Researcher: What surface does this nanobody cover?

Modeller: A mostly helical face of the molecular chaperone DnaJ from Puniceicoccales, possibly a single domain of it, where hydrophobic side chains lie among charged and polar ones. All structures and outcomes here are predictions, untested by experiment.

Researcher: The target sequence is: MKKSQIFQTKVDEQPDNSLFRFSLGQALHEEGAASESIPHLQHCADSREDWMLPRILLGKALLQAGRPSEAKPILEKALNLAVEQHHDDPAGELRALIADL

The starting nanobody is: DVQLVESGGGLVQAGGSLRVSCAASGRTFSIQGMGWFRQAPGKEREFVAAIRWIDGSTYYADSVKGRFTISRDSAKNTVYLQMNSLKPEDTAVYYCAATEWPGLYDELLGDEDLYWGQGTQVTVSS

Predicted starting complex, target first:
Amino acid sequence: MKKSQIFQTKVDEQPDNSLFRFSLGQALHEEGAASESIPHLQHCADSREDWMLPRILLGKALLQAGRPSEAKPILEKALNLAVEQHHDDPAGELRALIADL
Amino acid sequence: DVQLVESGGGLVQAGGSLRVSCAASGRTFSIQGMGWFRQAPGKEREFVAAIRWIDGSTYYADSVKGRFTISRDSAKNTVYLQMNSLKPEDTAVYYCAATEWPGLYDELLGDEDLYWGQGTQVTVSS
């Protein structure tokens, strides 16, 4: 059974659990279905202002869906979080992504 | 690629205390939880304790509740297991584990969703 099917079941049981939504979004990214992750990762981003990873995945999913104007502010917030939280590798990747927008 | 290195194991008398630590390196920004398992000779590996990265929630096996404390230093990507009131039954190899899956940390008992350390021996003499 795919991880996305496992986490979809958990999200159906507990729709407001942002940890299950993040895990579903991460599974969808790994499975090549990143655009399907958007509503789940948006839920995660809305749930916590300091959560970097869902913003990275959300921004990337929006870029893959052809929605760069929506992705840019999300990736910029993720970059600020990466810098504040001392995540140098994600910060470098985010700078490169944003520069191409 | 996450690498985990345990340290702090050793020999201690029953009733004593010991602290083990685990440092993560590599792709550490993706870690969503870390914890400890242990395996005594001839027994199955068993869950000991875990801490979730996003909110600091902790979980403990019933056999160690009240005696063991897991904590973290997120700036160093390190978790600690403080083991008090040690018993001979606590003798085992203690393995550090890490996961990228915040919704599965203690619901998955298999190896497939975890990064593992090499283990550190804790021996409690009577």
């Amino acid at each position: 059974m795919k991880k996305s099917q496992i986490f979809q079941t958990k999200v159906d049981e507990q729709p407001d659990n942002s940890l299950f939504r993040f895990s579903l979004g991460q599974a969808l990214h790994e499975e090549g279905a990143a655009s399907e992750s958007i509503p789940h990762l948006q839920h995660c981003a809305d749930s916590r202002e300091d959560w970097m990873l869902p913003r990275i995945l959300l921004g990337k999913a929006l870029l893959q869906a052809g929605r760069p104007s929506e992705a840019k502010p999300i990736l910029e917030k993720a970059l600020n979080l990466a810098v504040e939280q001392h995540h140098d590798d994600p910060a470098g990747e985010l700078r490169a992504l944003i520069a191409d927008l | 690629d996450v690498q985990l290195v345990e340290s702090g194991g050793g020999l201690v008398q029953a009733g004593g205390s010991l602290r083990v630590s685990c440092a993560a390196s590599g792709r550490t920004f993706s870690i969503q939880g870390m914890g400890w398992f242990r395996q005594a000779p001839g027994k199955e590996r068993e869950f000991v304790a875990a801490i979730r990265w996003i909110d600091g929630s902790t979980y403990y096996a019933d056999s160690v509740k009240g005696r063991f404390t897991i904590s973290r230093d997120s700036a160093k990507n390190t978790v600690y297991l403080q083991m008090n009131s040690l018993k001979p039954e606590d003798t085992a190899v203690y393995y550090c584990a890490a996961t990228e899956w915040p919704g599965l940390y203690d619901e998955l008992l298999g190896d497939e969703d975890l990064y593992w350390g090499q283990g550190t021996q804790v021996t409690v003499s009577s």

Numbering runs sequentially along each chain, not by an antibody scheme. How does the nanobody fare with Q32E in its CDR1 loop and W101G in CDR3?

Modeller: Computed binding goes down sharply, and no reliable pose emerges. Binder Trp101 normally rests against target Lys3, Phe7, Ser23, Gln26, Ala27 and Glu30, while binder Gln32 only grazes the surface. Losing the large ring is the likelier cause, though the changes come together.

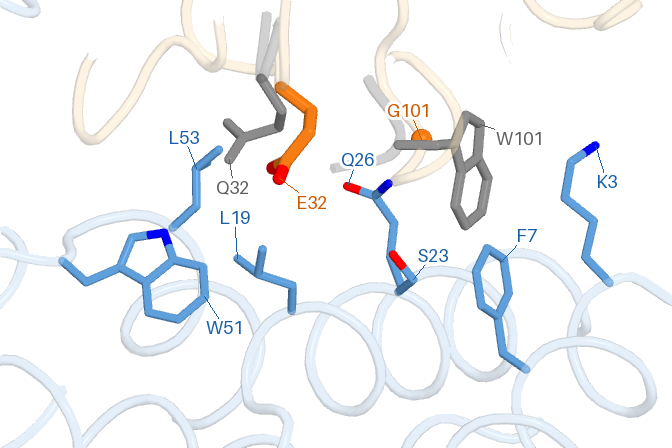
W101G and Q32E are overlaid on the earlier pose, with old side chains gray, new ones orange and target residues, including Phe7, Gln26 and Trp51, blue. Dashes in these pictures mark polar contacts in a single prediction; the text follows the consensus of the predictions, so the two can differ.

Researcher: What about F29D in CDR1 with I54T in CDR2?

Modeller: Computed binding goes far down, leaving the placement uncertain. Binder Phe29 covers target Met52, Leu53, His87 and Pro90, and binder Ile54 meets target Arg48 and Trp51. Smaller, polar replacements probably suit these largely greasy patches poorly.

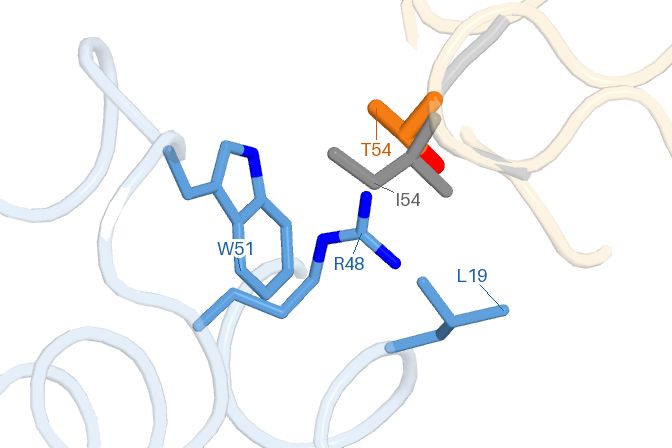
I54T is overlaid on the earlier pose beside target Leu19, Arg48 and Trp51.

Researcher: And I54L with G103A in CDR3?

Modeller: Computed binding goes up, making this the current lead. Binder Leu54 still touches target Arg48 and Trp51, but backbone hydrogen bonds to target Arg48 and Ser23 disappear, and binder Ala103 finds no steady partner. The contacts don't explain the gain.

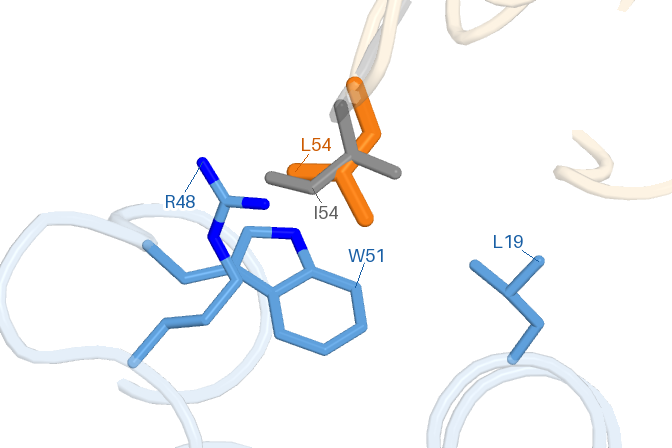
I54L appears with target Leu19, Arg48 and Trp51.

Researcher: From there, what do the CDR3 changes W101F and L109S do?

Modeller: They send computed binding steeply down, with no dependable pose. Binder Leu109 only brushes target Lys3, so suspicion falls on losing the tryptophan, whose double ring spans more surface than phenylalanine can.

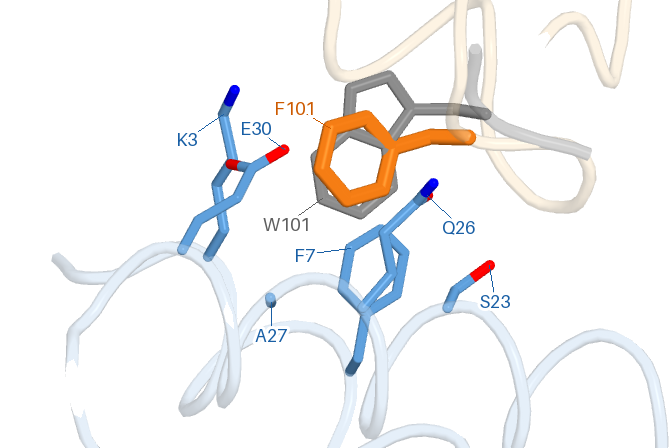
W101F faces target Lys3, Phe7, Gln26 and Glu30.

Researcher: How about L54Y and W101Y?

Modeller: Computed binding goes down. Binder Tyr54 adds target Leu19 and a backbone hydrogen bond to target Arg48. Binder Tyr101 hydrogen-bonds to target Glu30 but leaves Ala27, and binder Glu100 loses its backbone bond to target Gln26. The additions apparently fail to cover the losses.

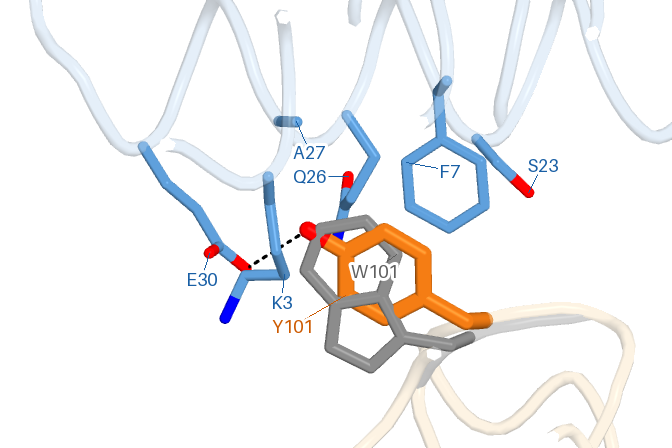
W101Y is drawn with target Phe7, Ala27 and Glu30.

Researcher: What follows from F29L with E100A in CDR3?

Modeller: Computed binding goes down a long way, and the pose becomes uncertain. Alanine removes a negative charge near target Glu30, which should help. Losing binder Phe29's ring, or disturbing the backbone bond to target Gln26, may outweigh that.

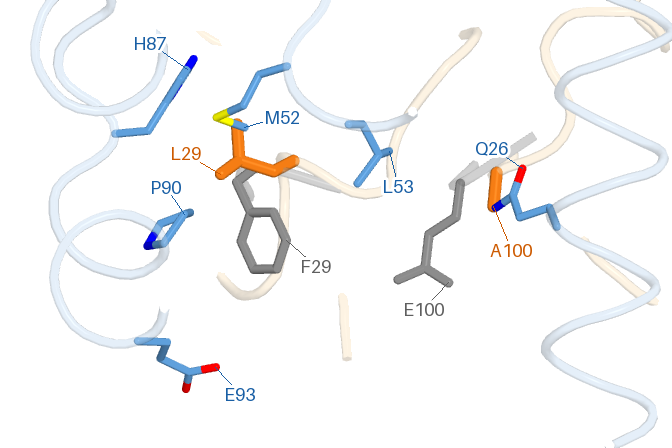
F29L and E100A appear with target Gln26, Met52, Leu53 and Pro90.

Researcher: And R52G in CDR2 with E100D?

Modeller: This round takes computed binding down. Glycine gives up binder Arg52's contact with target Leu19, while binder Asp100 keeps the backbone bond to target Gln26. Contacts elsewhere with target Leu53 and Phe7 also lapse, so thinner packing may be responsible.

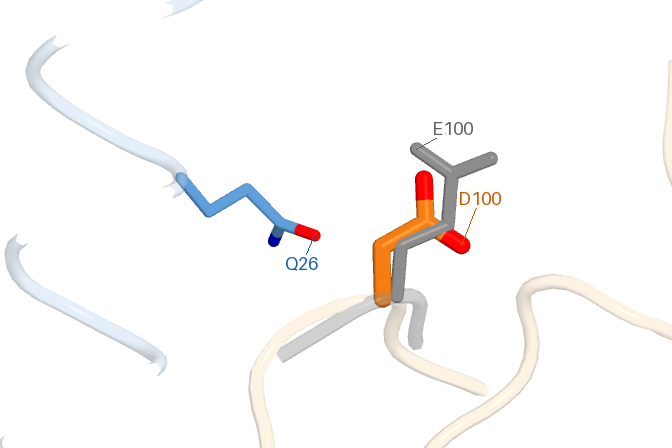
E100D is shown beside target Gln26.

Researcher: What about R52Q with D113E in CDR3?

Modeller: Again computed binding goes down. Binder Gln52 still meets target Leu19, and binder Glu113 preserves the salt bridge to target Lys3. With mixed gains and losses elsewhere, the contacts offer no clear reason.

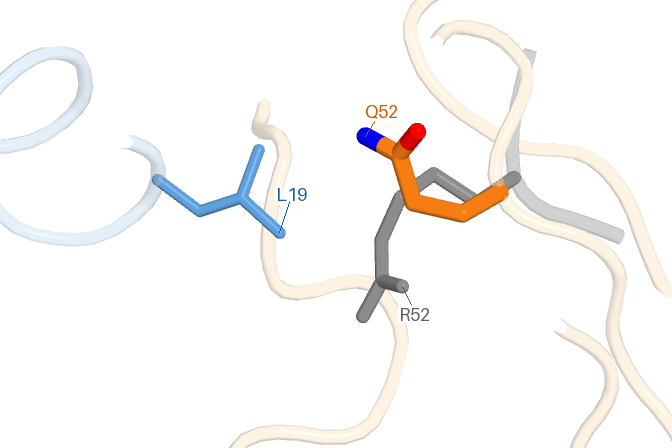
R52Q is shown beside target Leu19.

Researcher: How do E100R and P102A fare in CDR3?

Modeller: Computed binding goes up, and both join the current lead. Binder Arg100 replaces repulsion from target Glu30 with a salt bridge and adds a hydrogen bond to target Gln26. Binder Ala102 keeps target Leu19, trades Phe22 for Phe20, and forms a backbone bond to target Ser23, perhaps because alanine has the amide hydrogen proline lacks. Binder Asp106 also pairs with target Lys10. Either change could drive the gain.

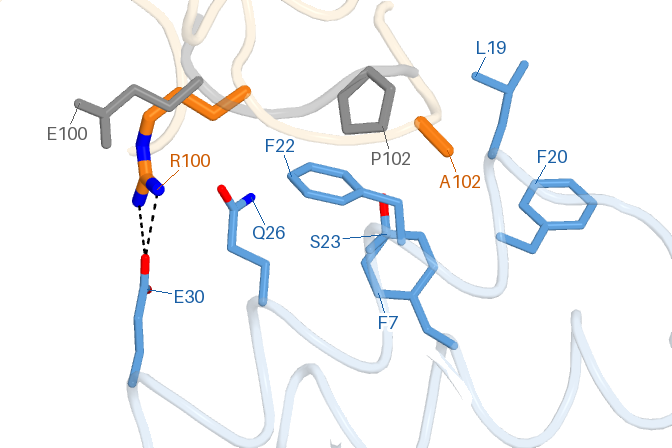
P102A and E100R appear with target Leu19, Phe20, Ser23, Gln26 and Glu30.

Researcher: What happens with R100Q and D113E?

Modeller: Computed binding goes down. Neutral glutamine keeps the backbone bond to target Gln26 but cannot form a salt bridge with target Glu30. The bridge to target Lys10 also vanishes, while that to Lys3 survives. Lost charge pairing is a plausible cause.

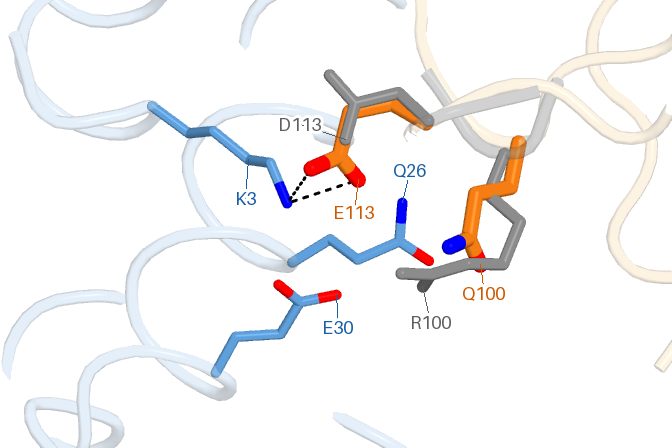
R100Q and D113E are drawn with target Lys3, Gln26 and Glu30.

Researcher: And A102W with D113W?

Modeller: They drive computed binding far down, without a trustworthy pose. Tryptophan may be too bulky where binder Ala102 meets target Leu19 and Phe20, and it cannot replace binder Asp113's charge opposite target Lys3.

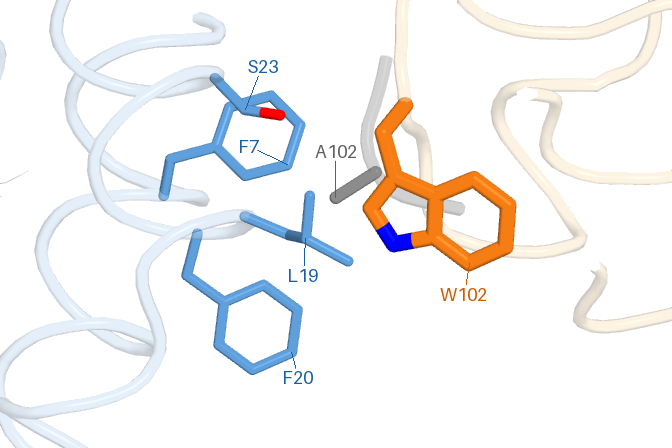
A102W appears with target Phe7, Leu19, Phe20 and Ser23.

Researcher: What about Q32D and D113G?

Modeller: Computed binding goes down heavily, and no convincing placement remains. Binder Gln32 lies against target Phe22, probably a poor setting for a charge, and glycine removes the acid that pairs with target Lys3.

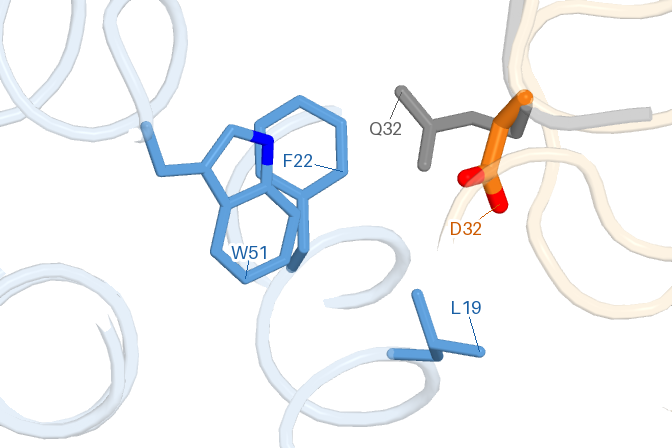
Q32D is shown with target Leu19, Phe22 and Trp51.

Researcher: How does L54I with A102L turn out?

Modeller: Computed binding goes sharply down. Binder Ile54 gives up target Leu19 but gains a backbone bond to target Arg48. Binder Leu102 shifts from target Phe20 toward Phe22 and Trp51, losing the bond to Ser23, and the bridge to target Lys10 breaks. The larger side chain may displace CDR3.

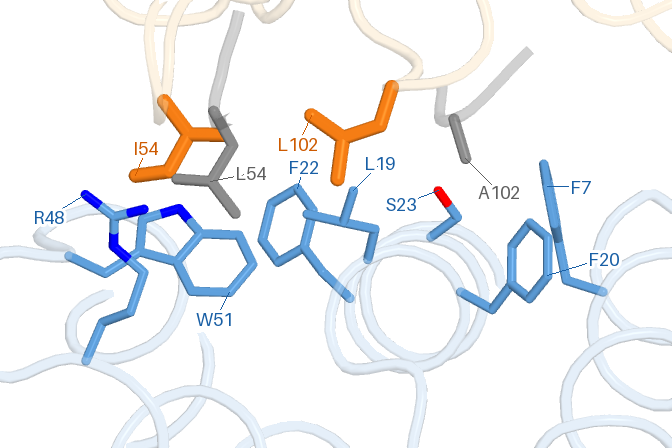
A102L and L54I appear with target Leu19, Phe22, Ser23, Arg48 and Trp51.

Researcher: And F29L with D106I in CDR3?

Modeller: The pair pulls computed binding far down, leaving the pose unresolved. It removes both the ring over target Met52, Leu53, His87 and Pro90 and the charge facing target Lys10. Either loss could matter.

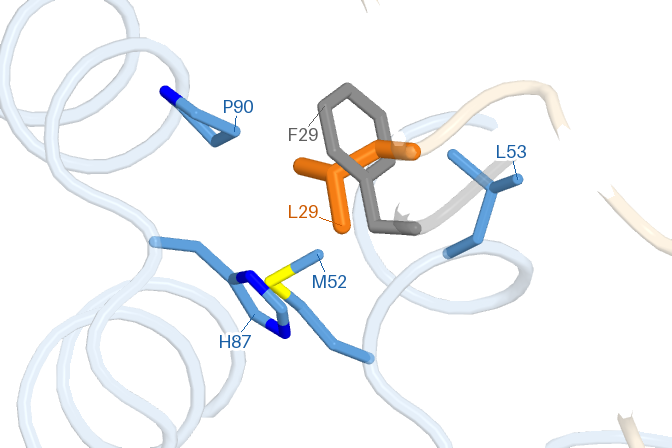
F29L is drawn with target Met52, Leu53, His87 and Pro90.

Researcher: What do S30I and Q32V do in CDR1?

Modeller: Computed binding goes up, so the current lead takes both. Binder Ile30 settles against target Leu53, which serine hardly reaches, and binder Val32 touches target Leu19 as well as Phe22. Nonpolar side chains seem to match this hydrophobic stretch better.

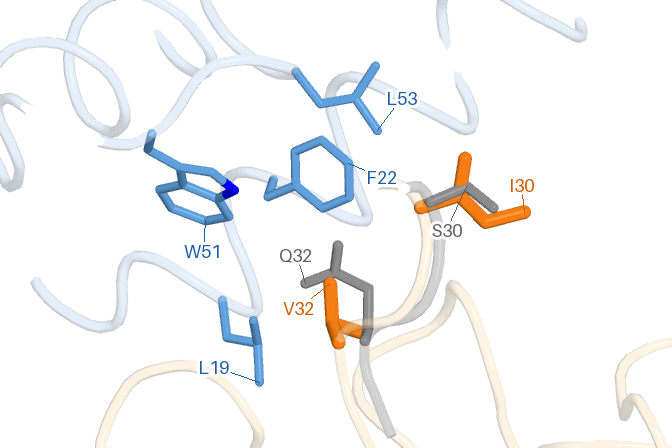
Q32V and S30I appear with target Leu19, Phe22, Trp51 and Leu53.

Researcher: What about V32Q with L54I?

Modeller: That brings computed binding down. Binder Ile54 keeps leucine's contacts, but binder Gln32 loses target Leu19, and binder Ile30 leaves target Leu53. This suggests weaker CDR1 packing is the cause.

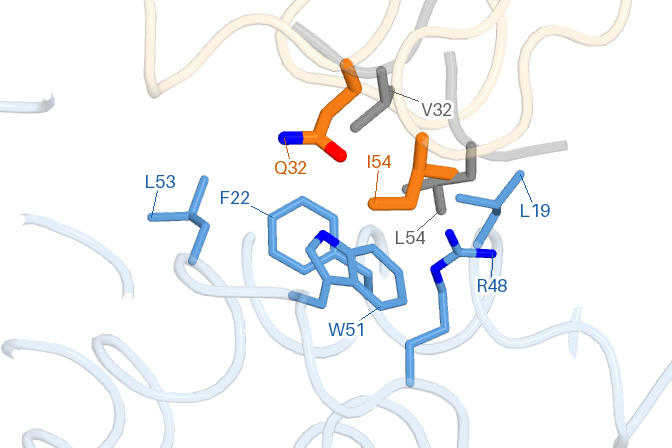
L54I and V32Q are shown with target Leu19, Phe22, Arg48 and Trp51.

Researcher: And F29I with D113E?

Modeller: Computed binding goes down in this round. Binder Ile29 holds target Met52 and His87 but misses Leu53 and Pro90, and binder Val32 loses target Leu19. The bridge to target Lys3 persists, so reduced packing looks the likelier explanation.

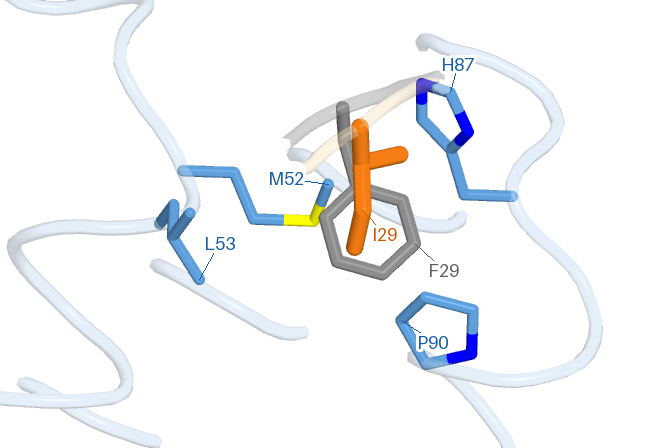
F29I appears with target Met52, Leu53, His87 and Pro90.

Researcher: How do F29M and V32Q fare?

Modeller: Computed binding goes down steeply. Binder Met29 reaches only target Met52 and Pro90, while binder Gln32 drops target Leu19. Other contacts with target Leu53 and Phe7 go too. A flexible chain probably substitutes poorly for the flat ring, with glutamine adding to the cost.

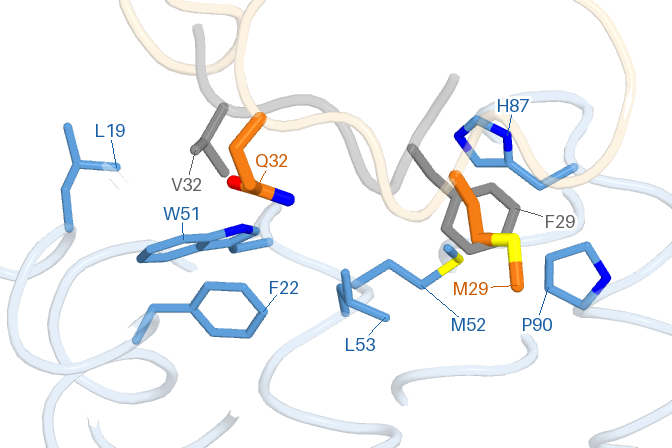
F29M and V32Q are drawn with target Leu19, Phe22, Met52 and Pro90.

Researcher: What about F29I with W101Y?

Modeller: Together they take computed binding far down. Binder Ile29 loses target Leu53 and His87, and binder Tyr101 loses target Ala27 despite hydrogen-bonding to Glu30. Binder Ile30 and Val32 also shed contacts. Shrinking both aromatic side chains appears to loosen the interface.

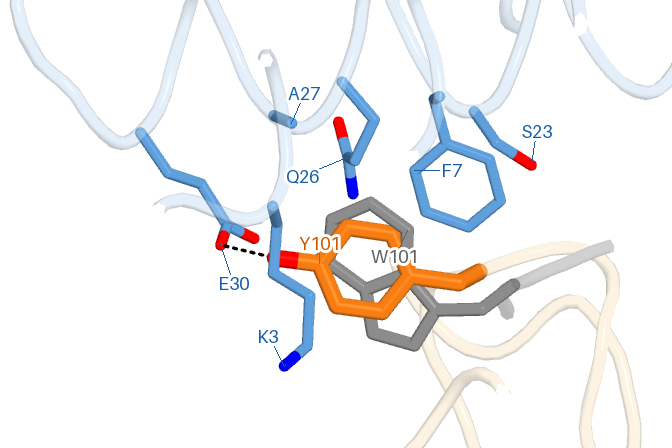
W101Y is shown with target Lys3, Phe7, Ala27 and Glu30.

Researcher: Which design is best overall?

Modeller: The one carrying S30I, Q32V, I54L, E100R, P102A and G103A. Its computed binding is far above the start's, and its interface is confidently predicted.

Its sequence is: DVQLVESGGGLVQAGGSLRVSCAASGRTFIIVGMGWFRQAPGKEREFVAAIRWLDGSTYYADSVKGRFTISRDSAKNTVYLQMNSLKPEDTAVYYCAATRWAALYDELLGDEDLYWGQGTQVTVSS

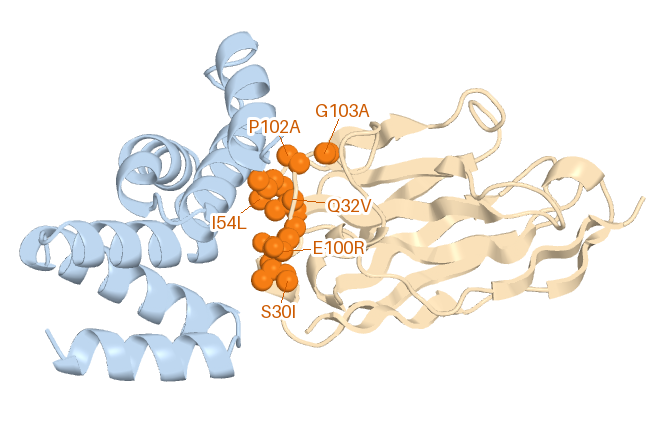
The whole final complex shows the target in pale blue and the binder in pale orange, with changed side chains as orange spheres.

Researcher: So what does this target want from a binder?

Modeller: Changes come in pairs, so individual roles are inferred. The predictions favor aromatic anchors: binder Phe29 on the patch around target Met52 and Pro90, and binder Trp101 across the helices bearing target Phe7 and Gln26. They also favor aliphatic side chains at binder positions 30, 32 and 54, covering target Leu53, Phe22, Leu19 and Trp51, with binder Arg52 retained beside target Leu19.

In CDR3, they favor small alanines at 102 and 103, plus complementary charges: binder Arg100 opposite target Glu30, and binder Asp106 and Asp113 opposite target Lys10 and Lys3. They argue against shrinking either anchor, adding bulk at 102, putting acids against the hydrophobic patches, or giving up those salt bridges.